# Tuning a nanobody against a colicin D immunity protein domain

The target is a colicin D immunity protein domain-containing protein from a Deltaproteobacteria bacterium.

Target sequence: MTKRQKECLREYITLLRDFVAGKIDSAAFETSYLKKFKTEETELPEFAFLALDRLFADVDAYCGDINLRPSTLDGIGDEELRTSAKRALSQLAQIA

Starting nanobody: QVQLQESGGGLVQAGGSLRLSCAASGTGSVISIMGWYRQAPGKERELVASIRRDLTAGYADSVKGRFTISRDNAKNTVYLQMNSLKPEDTAVYYCAVEAAPGYRLSSREDYWGQGTQVTVSS

This is the structural model for those sequences.
Amino acid sequence: MTKRQKECLREYITLLRDFVAGKIDSAAFETSYLKKFKTEETELPEFAFLALDRLFADVDAYCGDINLRPSTLDGIGDEELRTSAKRALSQLAQIA
Amino acid sequence: QVQLQESGGGLVQAGGSLRLSCAASGTGSVISIMGWYRQAPGKERELVASIRRDLTAGYADSVKGRFTISRDNAKNTVYLQMNSLKPEDTAVYYCAVEAAPGYRLSSREDYWGQGTQVTVSS
């Protein structure tokens, strides 16, 4: 991985750790994750892309305020979102 | 630059079945979510079914128990098996996918097929 890619992944790992540890709540995590995700122009290795893209689907389902919900018909709650974040953190930490 | 090729629409009698297929192709893209939407004349486009890469599927209440979505990740192809069709299922059915060319998360966008007509006669 490039230096830029490693820095990018550390930023996601920090955000995920803060959420998993309870330093920030689900609403704050959702806002920060979506902002970082939607502005992320770093070309990521496939493993990192897949982990973060999978997490995005759950963050999007948590918000539930999008008029169209293409991936789910029901939203997910705080515990489901925290479990998804733990999974993403584990996937990213294996390589970082 | 994702391209979608839909097939399987047509005319069928009420109670009949159809199977829709949609193959996604494109350079440097991971296909995240694949799904089917439909639009009947004079109505808004609505989500029918969607499926993630891990095969987790979701359905609109109006089709639960009658329609089954599936996908083949190796072929980037999504299928919609439609059973027990009703006249109210008559619509143009659109394949849609979410993909991000170049492995950039900010490039994640919706891509749409041309649509295929499904007509269910009473």
């Amino acid at each position: 991985m490039t230096k830029r890619q490693k820095e990018c992944l550390r930023e996601y790992i920090t955000l995920l750790r803060d959420f998993v540890a309870g330093k920030i709540d689900s609403a704050a995590f959702e806002t920060s994750y979506l902002k970082k995700f939607k502005t992320e122009e770093t070309e990521l290795p496939e493993f990192a892309f897949l982990a973060l893209d999978r997490l995005f689907a759950d963050v999007d389902a948590y918000c539930g305020d999008i008029n169209l919900r293409p991936s789910t018909l029901d939203g997910i709650g705080d515990e489901e979102l925290r479990t998804s974040a733990k999974r993403a953190l584990s996937q990213l930490a294996q390589i970082a | 630059q994702v391209q979608l090729q839909e097939s399987g629409g047509g005319l069928v009698q009420a109670g009949g079945s159809l199977r829709l297929s949609c193959a996604a192709s494109g350079t440097g893209s991971v296909i995240s979510i694949m799904g089917w939407y439909r639009q009947a004349p004079g109505k808004e486009r609505e989500l029918v079914a969607s499926i993630r890469r891990d095969l987790t599927a979701g359905y609109a209440d109006s089709v639960k128990g009658r329609f089954t979505i599936s996908r083949d990740n190796a072929k980037n192809t999504v299928y919609l098996q439609m059973n027990s069709l009703k006249p109210e299922d008559t619509a143009v059915y659109y394949c849609a996918v979410e993909a991000a060319p170049g492995y950039r998360l900010s490039s994640r966008e919706d891509y749409w097929g041309q649509g295929t007509q499904v007509t269910v006669s009473s």

The nanobody's CDR3 lies along the target's Glu40–Leu44 loop and reaches Phe37 and Phe49 on neighbouring helices. CDR1 meets target Phe49 and Asp53, while CDR2 forms salt bridges with target Arg54 and Asp58. Numbering is sequential along each chain, not by an antibody scheme.

All structures and binding outcomes here are predictions, with no measured affinities behind them. Each variant is built on, and compared with, the best design so far.

## Tyr103→Trp

Problem: What does Tyr103→Trp in CDR3 do?

Solution: Predicted affinity decreases sharply. Tyrosine rests against target Glu46 and Phe49, hydrogen-bonds to Glu46 and pairs backbones with Leu44. Tryptophan is bulkier and lacks the hydroxyl, so it may fit poorly, but the variant cannot be placed reliably.

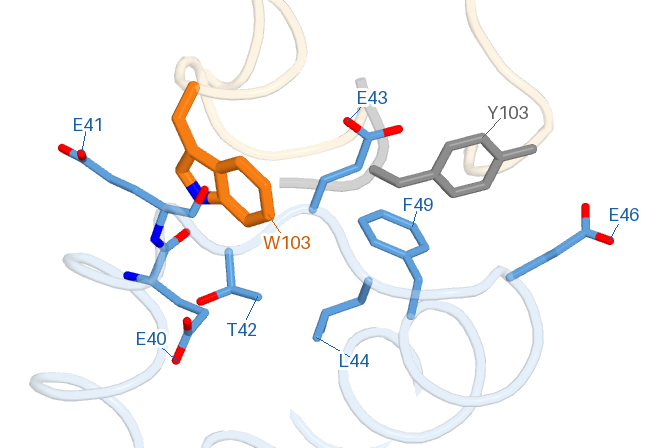
Tyr103→Trp, overlaid on the earlier pose near target Glu46 and Phe49, with the old side chain gray, the new one orange and target residues blue. The close-ups each come from a single predicted structure, whose polar contacts are dashed; the text counts only contacts that most of the models share.

## Ser50→Arg + Arg108→Tyr

Problem: How does Ser50→Arg in CDR2 + Arg108→Tyr in CDR3 fare?

Solution: Predicted binding is greatly reduced, and no dependable pose emerges. Ser50 only grazes target Pro70–Thr72, whereas Arg108 contacts target Phe37 and Phe56 and forms a salt bridge with Asp53. Tyrosine cannot supply that charge, though either change could be responsible.

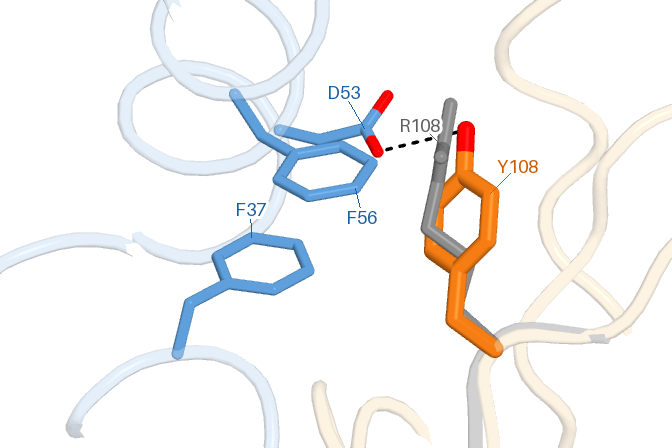
Arg108→Tyr with target Phe37, Asp53 and Phe56.

## Asp54→Tyr

Problem: What follows from Asp54→Tyr in CDR2?

Solution: Predicted affinity decreases steeply. The aspartate forms a salt bridge with target Arg54, which a neutral ring cannot reproduce. That is a plausible cause, although the variant's placement is uncertain.

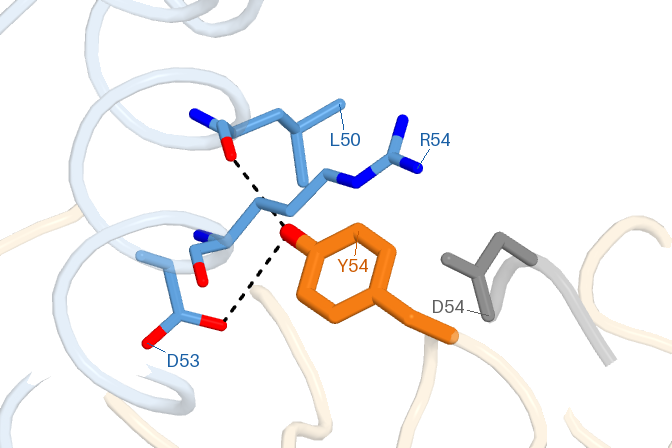
Asp54→Tyr with target Leu50, Asp53 and Arg54.

## Arg52→Ser + Arg104→Lys

Problem: What is the effect of Arg52→Ser in CDR2 + Arg104→Lys in CDR3?

Solution: Predicted binding is reduced. Serine gives up Arg52's contact with target Ala57 and its salt bridge with Asp58. Lysine still touches target Glu41 and Glu43, but loses the Glu43 salt bridge and the hydrogen bond to Glu41's backbone. Either loss could matter.

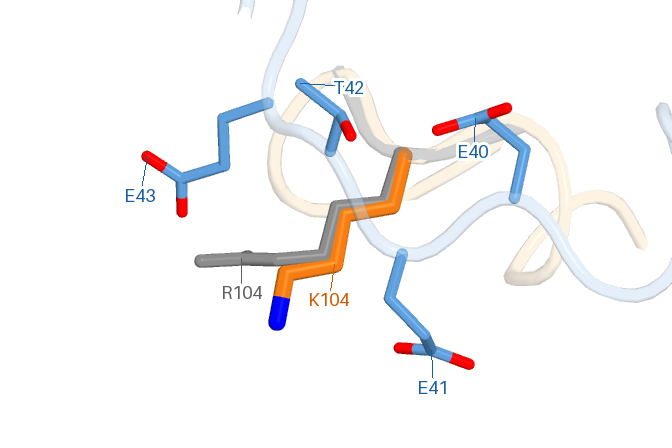
Arg104→Lys beside target Glu40–Glu43.

## Ser50→Leu + Leu105→Arg

Problem: Where does Ser50→Leu in CDR2 + Leu105→Arg in CDR3 lead?

Solution: Predicted affinity decreases greatly, with no trustworthy pose. Leu105 sits among target Phe37, Glu40, Leu44, Phe49 and Leu52. This mostly nonpolar pocket probably suits a charge poorly, but enlarging the peripheral Ser50 may also contribute.

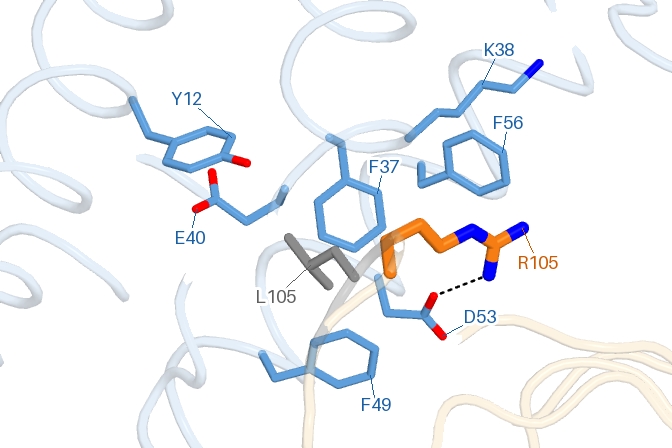
Leu105→Arg with target Phe37, Glu40 and Phe49.

## Thr56→Ile

Problem: What does Thr56→Ile in CDR2 do?

Solution: Predicted binding is improved, and Ile56 is carried forward. Neither residue makes a lasting contact with the target, so the contacts do not explain the gain.

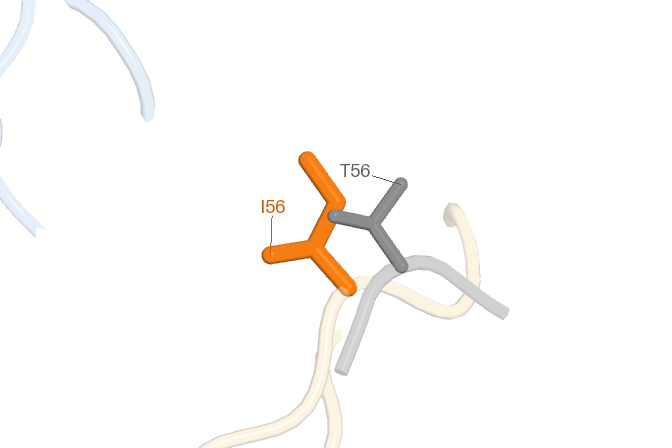
Thr56→Ile, with no target residue near enough to draw.

## Ser32→Thr + Leu105→Pro

Problem: How does Ser32→Thr in CDR1 + Leu105→Pro in CDR3 fare?

Solution: Predicted affinity increases, and both changes are kept. Thr32 trades serine's hydrogen bond to target Asp53 for close contact with Asp53 and Phe49. Proline retains target Phe37, Glu40, Leu44 and Phe49 but no longer reaches Leu52. Binder Ile33 now touches target Pro70, and binder Ser106 shifts its packing from target Glu40 to Glu41. Proline may steady the loop, though this variant cannot divide the credit.

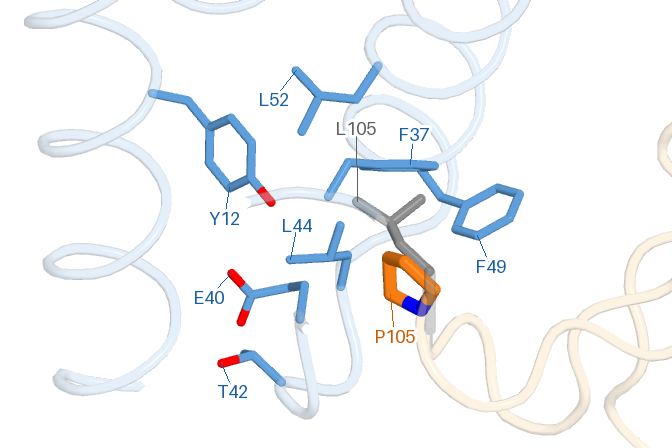
Leu105→Pro with target Phe37, Leu44, Phe49 and Leu52.

## Ala100→Val

Problem: What comes of Ala100→Val in CDR3?

Solution: Predicted binding is improved, so Val100 joins the best design so far. Both residues lean on target Phe49, and valine's extra methyl groups plausibly cover more of the ring.

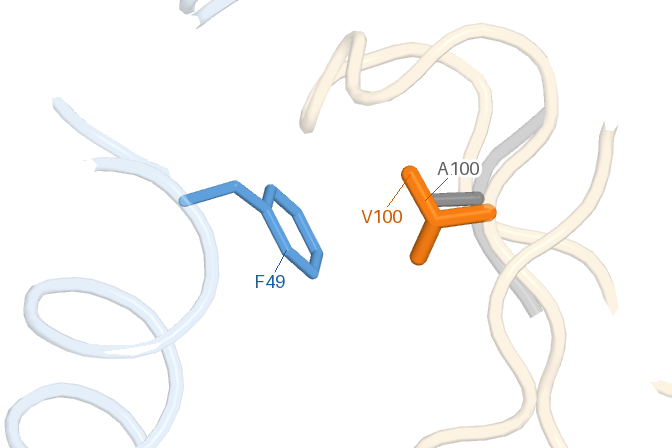
Ala100→Val beside target Phe49.

## Gly58→Tyr

Problem: What is the effect of Gly58→Tyr in CDR2?

Solution: Predicted binding is essentially unchanged, and glycine stays. Tyrosine reaches target Thr72 and Leu73, where glycine has no stable contact, but touching this outlying patch seems to add little.

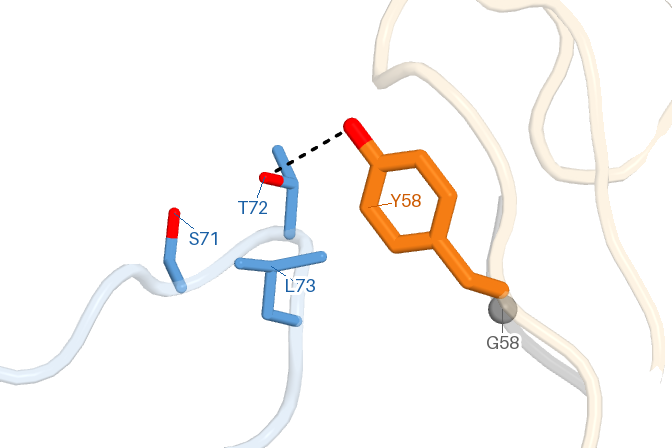
Gly58→Tyr with target Ser71, Thr72 and Leu73.

## Tyr103→Leu + Pro105→Thr

Problem: What happens with Tyr103→Leu + Pro105→Thr in CDR3?

Solution: Predicted affinity decreases sharply. Leu103 still touches target Glu46 and Phe49 but loses the hydrogen bonds to Glu46 and Leu44. Thr105 gains hydrogen bonds to the backbone of target Phe37 and Glu40, yet no longer packs against Glu40 or Leu44. The new bonds apparently fail to compensate, and neither change can be singled out.

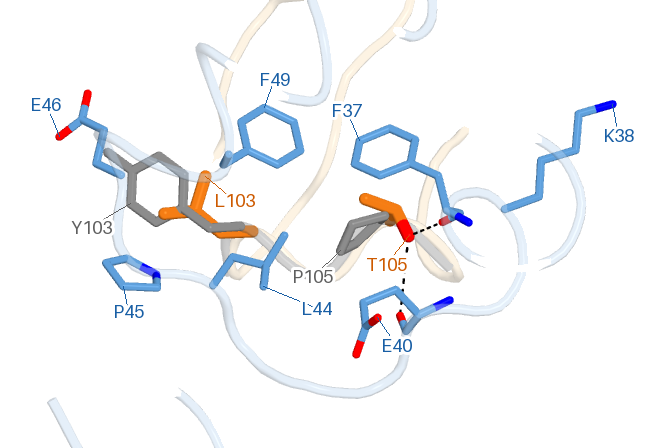
Tyr103→Leu + Pro105→Thr with target Phe37, Leu44, Glu46 and Phe49.

## Pro105→Leu

Problem: What does Pro105→Leu do on its own?

Solution: Predicted binding is reduced. Leucine reaches further, adding target Leu52 and Asp53, but binder Thr32 loses target Phe49 and binder Arg104 loses its hydrogen bond to target Glu41's backbone. Binder Glu98 also comes near target Asp53, a like charge. This isolates proline's advantage in the current design, perhaps because its compact ring lets the neighbours seat better.

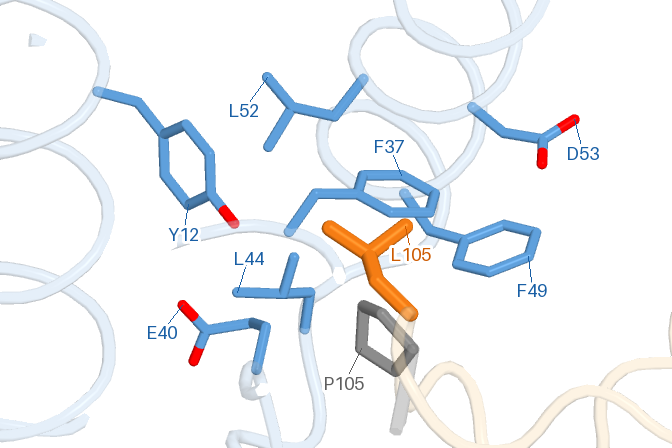
Pro105→Leu with target Phe37, Phe49, Leu52 and Asp53.

## Pro105→Tyr

Problem: How does Pro105→Tyr fare?

Solution: A large decrease in predicted affinity follows. Tyrosine keeps target Phe37 and Phe49 but exchanges Glu40 and Leu44 for Lys38 and Phe56. Binder Arg108 loses both target Phe56 and its salt bridge with Asp53, suggesting that the big ring crowds it out.

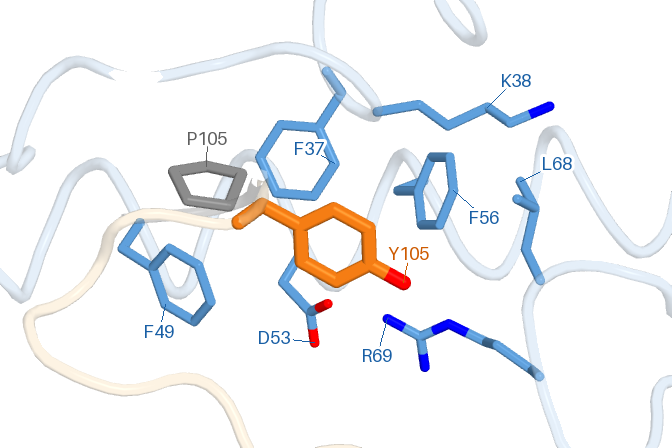
Pro105→Tyr with target Phe37, Lys38, Phe49, Asp53 and Phe56.

## Gly58→Ser

Problem: What follows from Gly58→Ser?

Solution: Predicted binding is about the same, and the change is not kept. Serine adds only a glancing contact with target Asp74, probably too slight to matter.

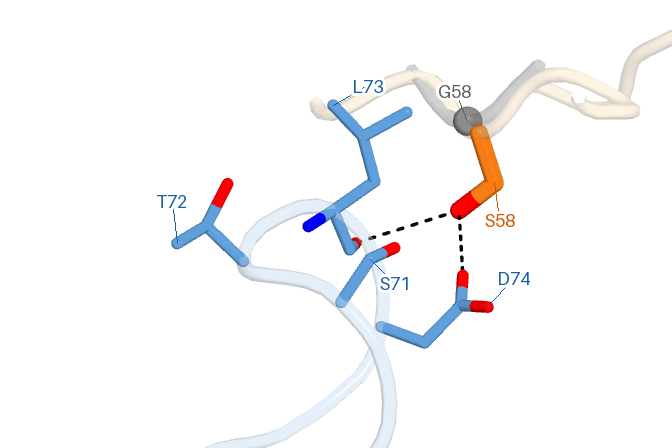
Gly58→Ser near target Ser71–Asp74.

## Arg52→Glu

Problem: What does Arg52→Glu in CDR2 do?

Solution: Predicted binding is greatly reduced. Arginine touches target Ala57 and pairs with Asp58, despite lying near the like-charged Arg54. Glutamate instead forms salt bridges with target Arg54 and Arg69, touches Pro70 and hydrogen-bonds to Ser71, while binder Thr32 loses target Asp53. The new contacts look attractive, but the original Asp58 pairing appears to be worth more.

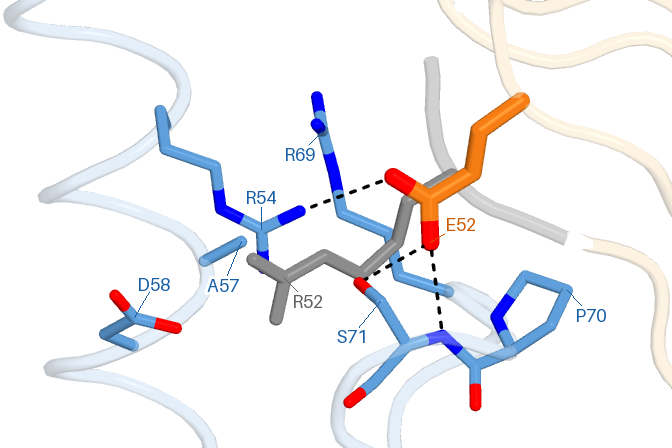
Arg52→Glu with target Arg54, Asp58, Arg69 and Ser71.

## Gly58→Thr

Problem: What comes of Gly58→Thr?

Solution: Predicted affinity holds roughly level, so glycine remains. Like glycine, threonine makes no persistent contact with the target.

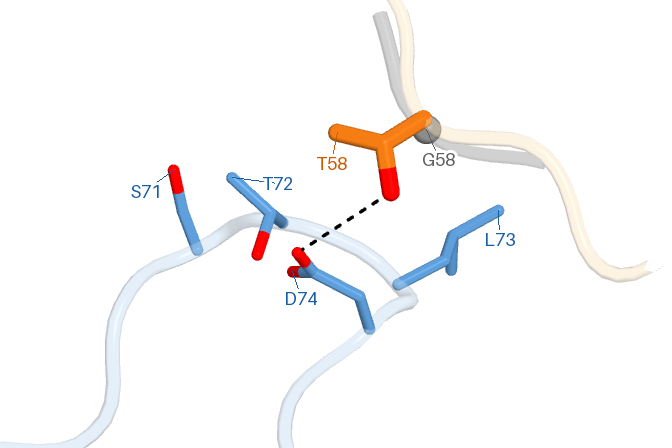
Gly58→Thr near target Ser71–Asp74.

## Pro105→Leu + Ser106→Gly

Problem: What is the effect of Pro105→Leu + Ser106→Gly in CDR3?

Solution: Predicted affinity decreases. Leucine again reaches target Leu52 and Asp53, with the same losses at binder Thr32 and Arg104. Gly106 keeps the backbone pairing with target Glu40 but loses serine's additional hydrogen bond there and its contacts with Thr39 and Glu41. Leucine alone already lowers predicted binding, so glycine's share is unclear.

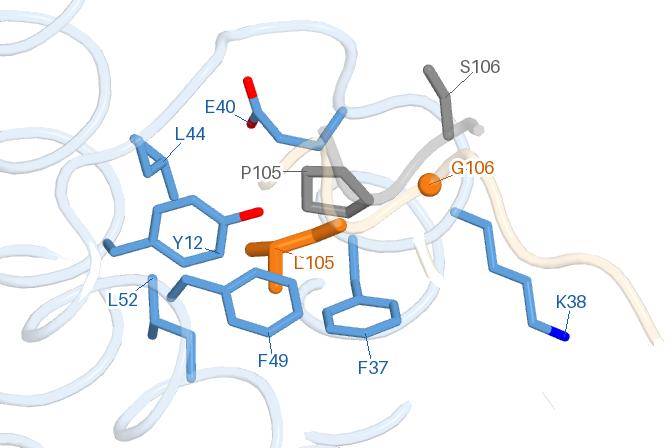
Pro105→Leu + Ser106→Gly with target Phe37, Glu40, Leu44 and Phe49.

## Arg53→Glu

Problem: How does Arg53→Glu in CDR2 fare?

Solution: Predicted binding is reduced. Glutamate keeps arginine's contact with target Leu50 and gains a salt bridge with target Arg54, but binder Glu98 comes near target Asp53. That repulsion, or competition with binder Asp54 for the same arginine, may outweigh the gain.

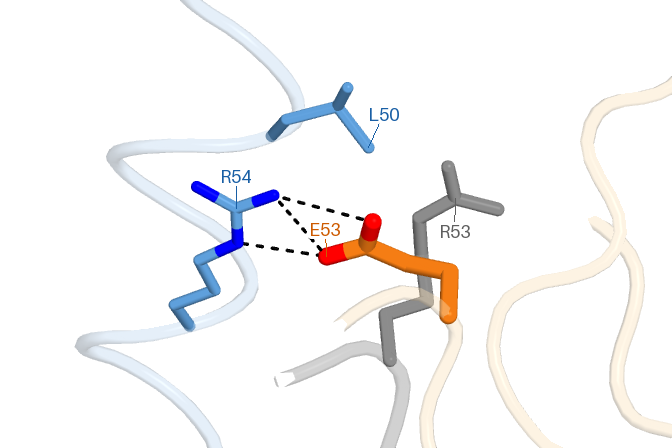
Arg53→Glu with target Leu50 and Arg54.

## What this target wants

The best design overall carries Ser32→Thr + Thr56→Ile + Ala100→Val + Leu105→Pro. Its predicted binding is greatly improved over the start, and its interface is modelled with confidence.

Final nanobody: QVQLQESGGGLVQAGGSLRLSCAASGTGSVITIMGWYRQAPGKERELVASIRRDLIAGYADSVKGRFTISRDNAKNTVYLQMNSLKPEDTAVYYCAVEAVPGYRPSSREDYWGQGTQVTVSS

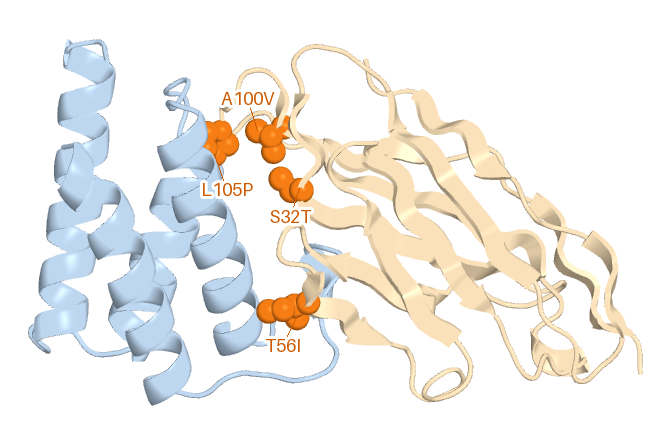
The final complex, with the target pale blue, the binder pale orange and changed side chains as orange spheres.

The predictions favor compact nonpolar surfaces around target Phe49, supplied by binder Val30, Thr32, Val100 and Pro105. At binder position 105, proline is preferred to the longer leucine and especially to bulky tyrosine. They also favor Tyr103, which combines ring packing with a hydrogen bond to target Glu46, and retain Ser106 against the target's Glu40 backbone.

Around this core, the favored design pairs binder Arg52 with target Asp58, binder Asp54 with target Arg54, binder Arg104 with target Glu43, and binder Arg108 with target Asp53. The last two are tested only in double changes. Isoleucine is favored at binder position 56 for reasons the contacts do not reveal, while position 58 is indifferent to the residues tried.

The predictions argue against tryptophan at binder position 103, tyrosine in place of binder Asp54, and glutamate at binder positions 52 or 53. A new salt bridge or a deeper reach is best judged alongside what the neighbouring residues lose.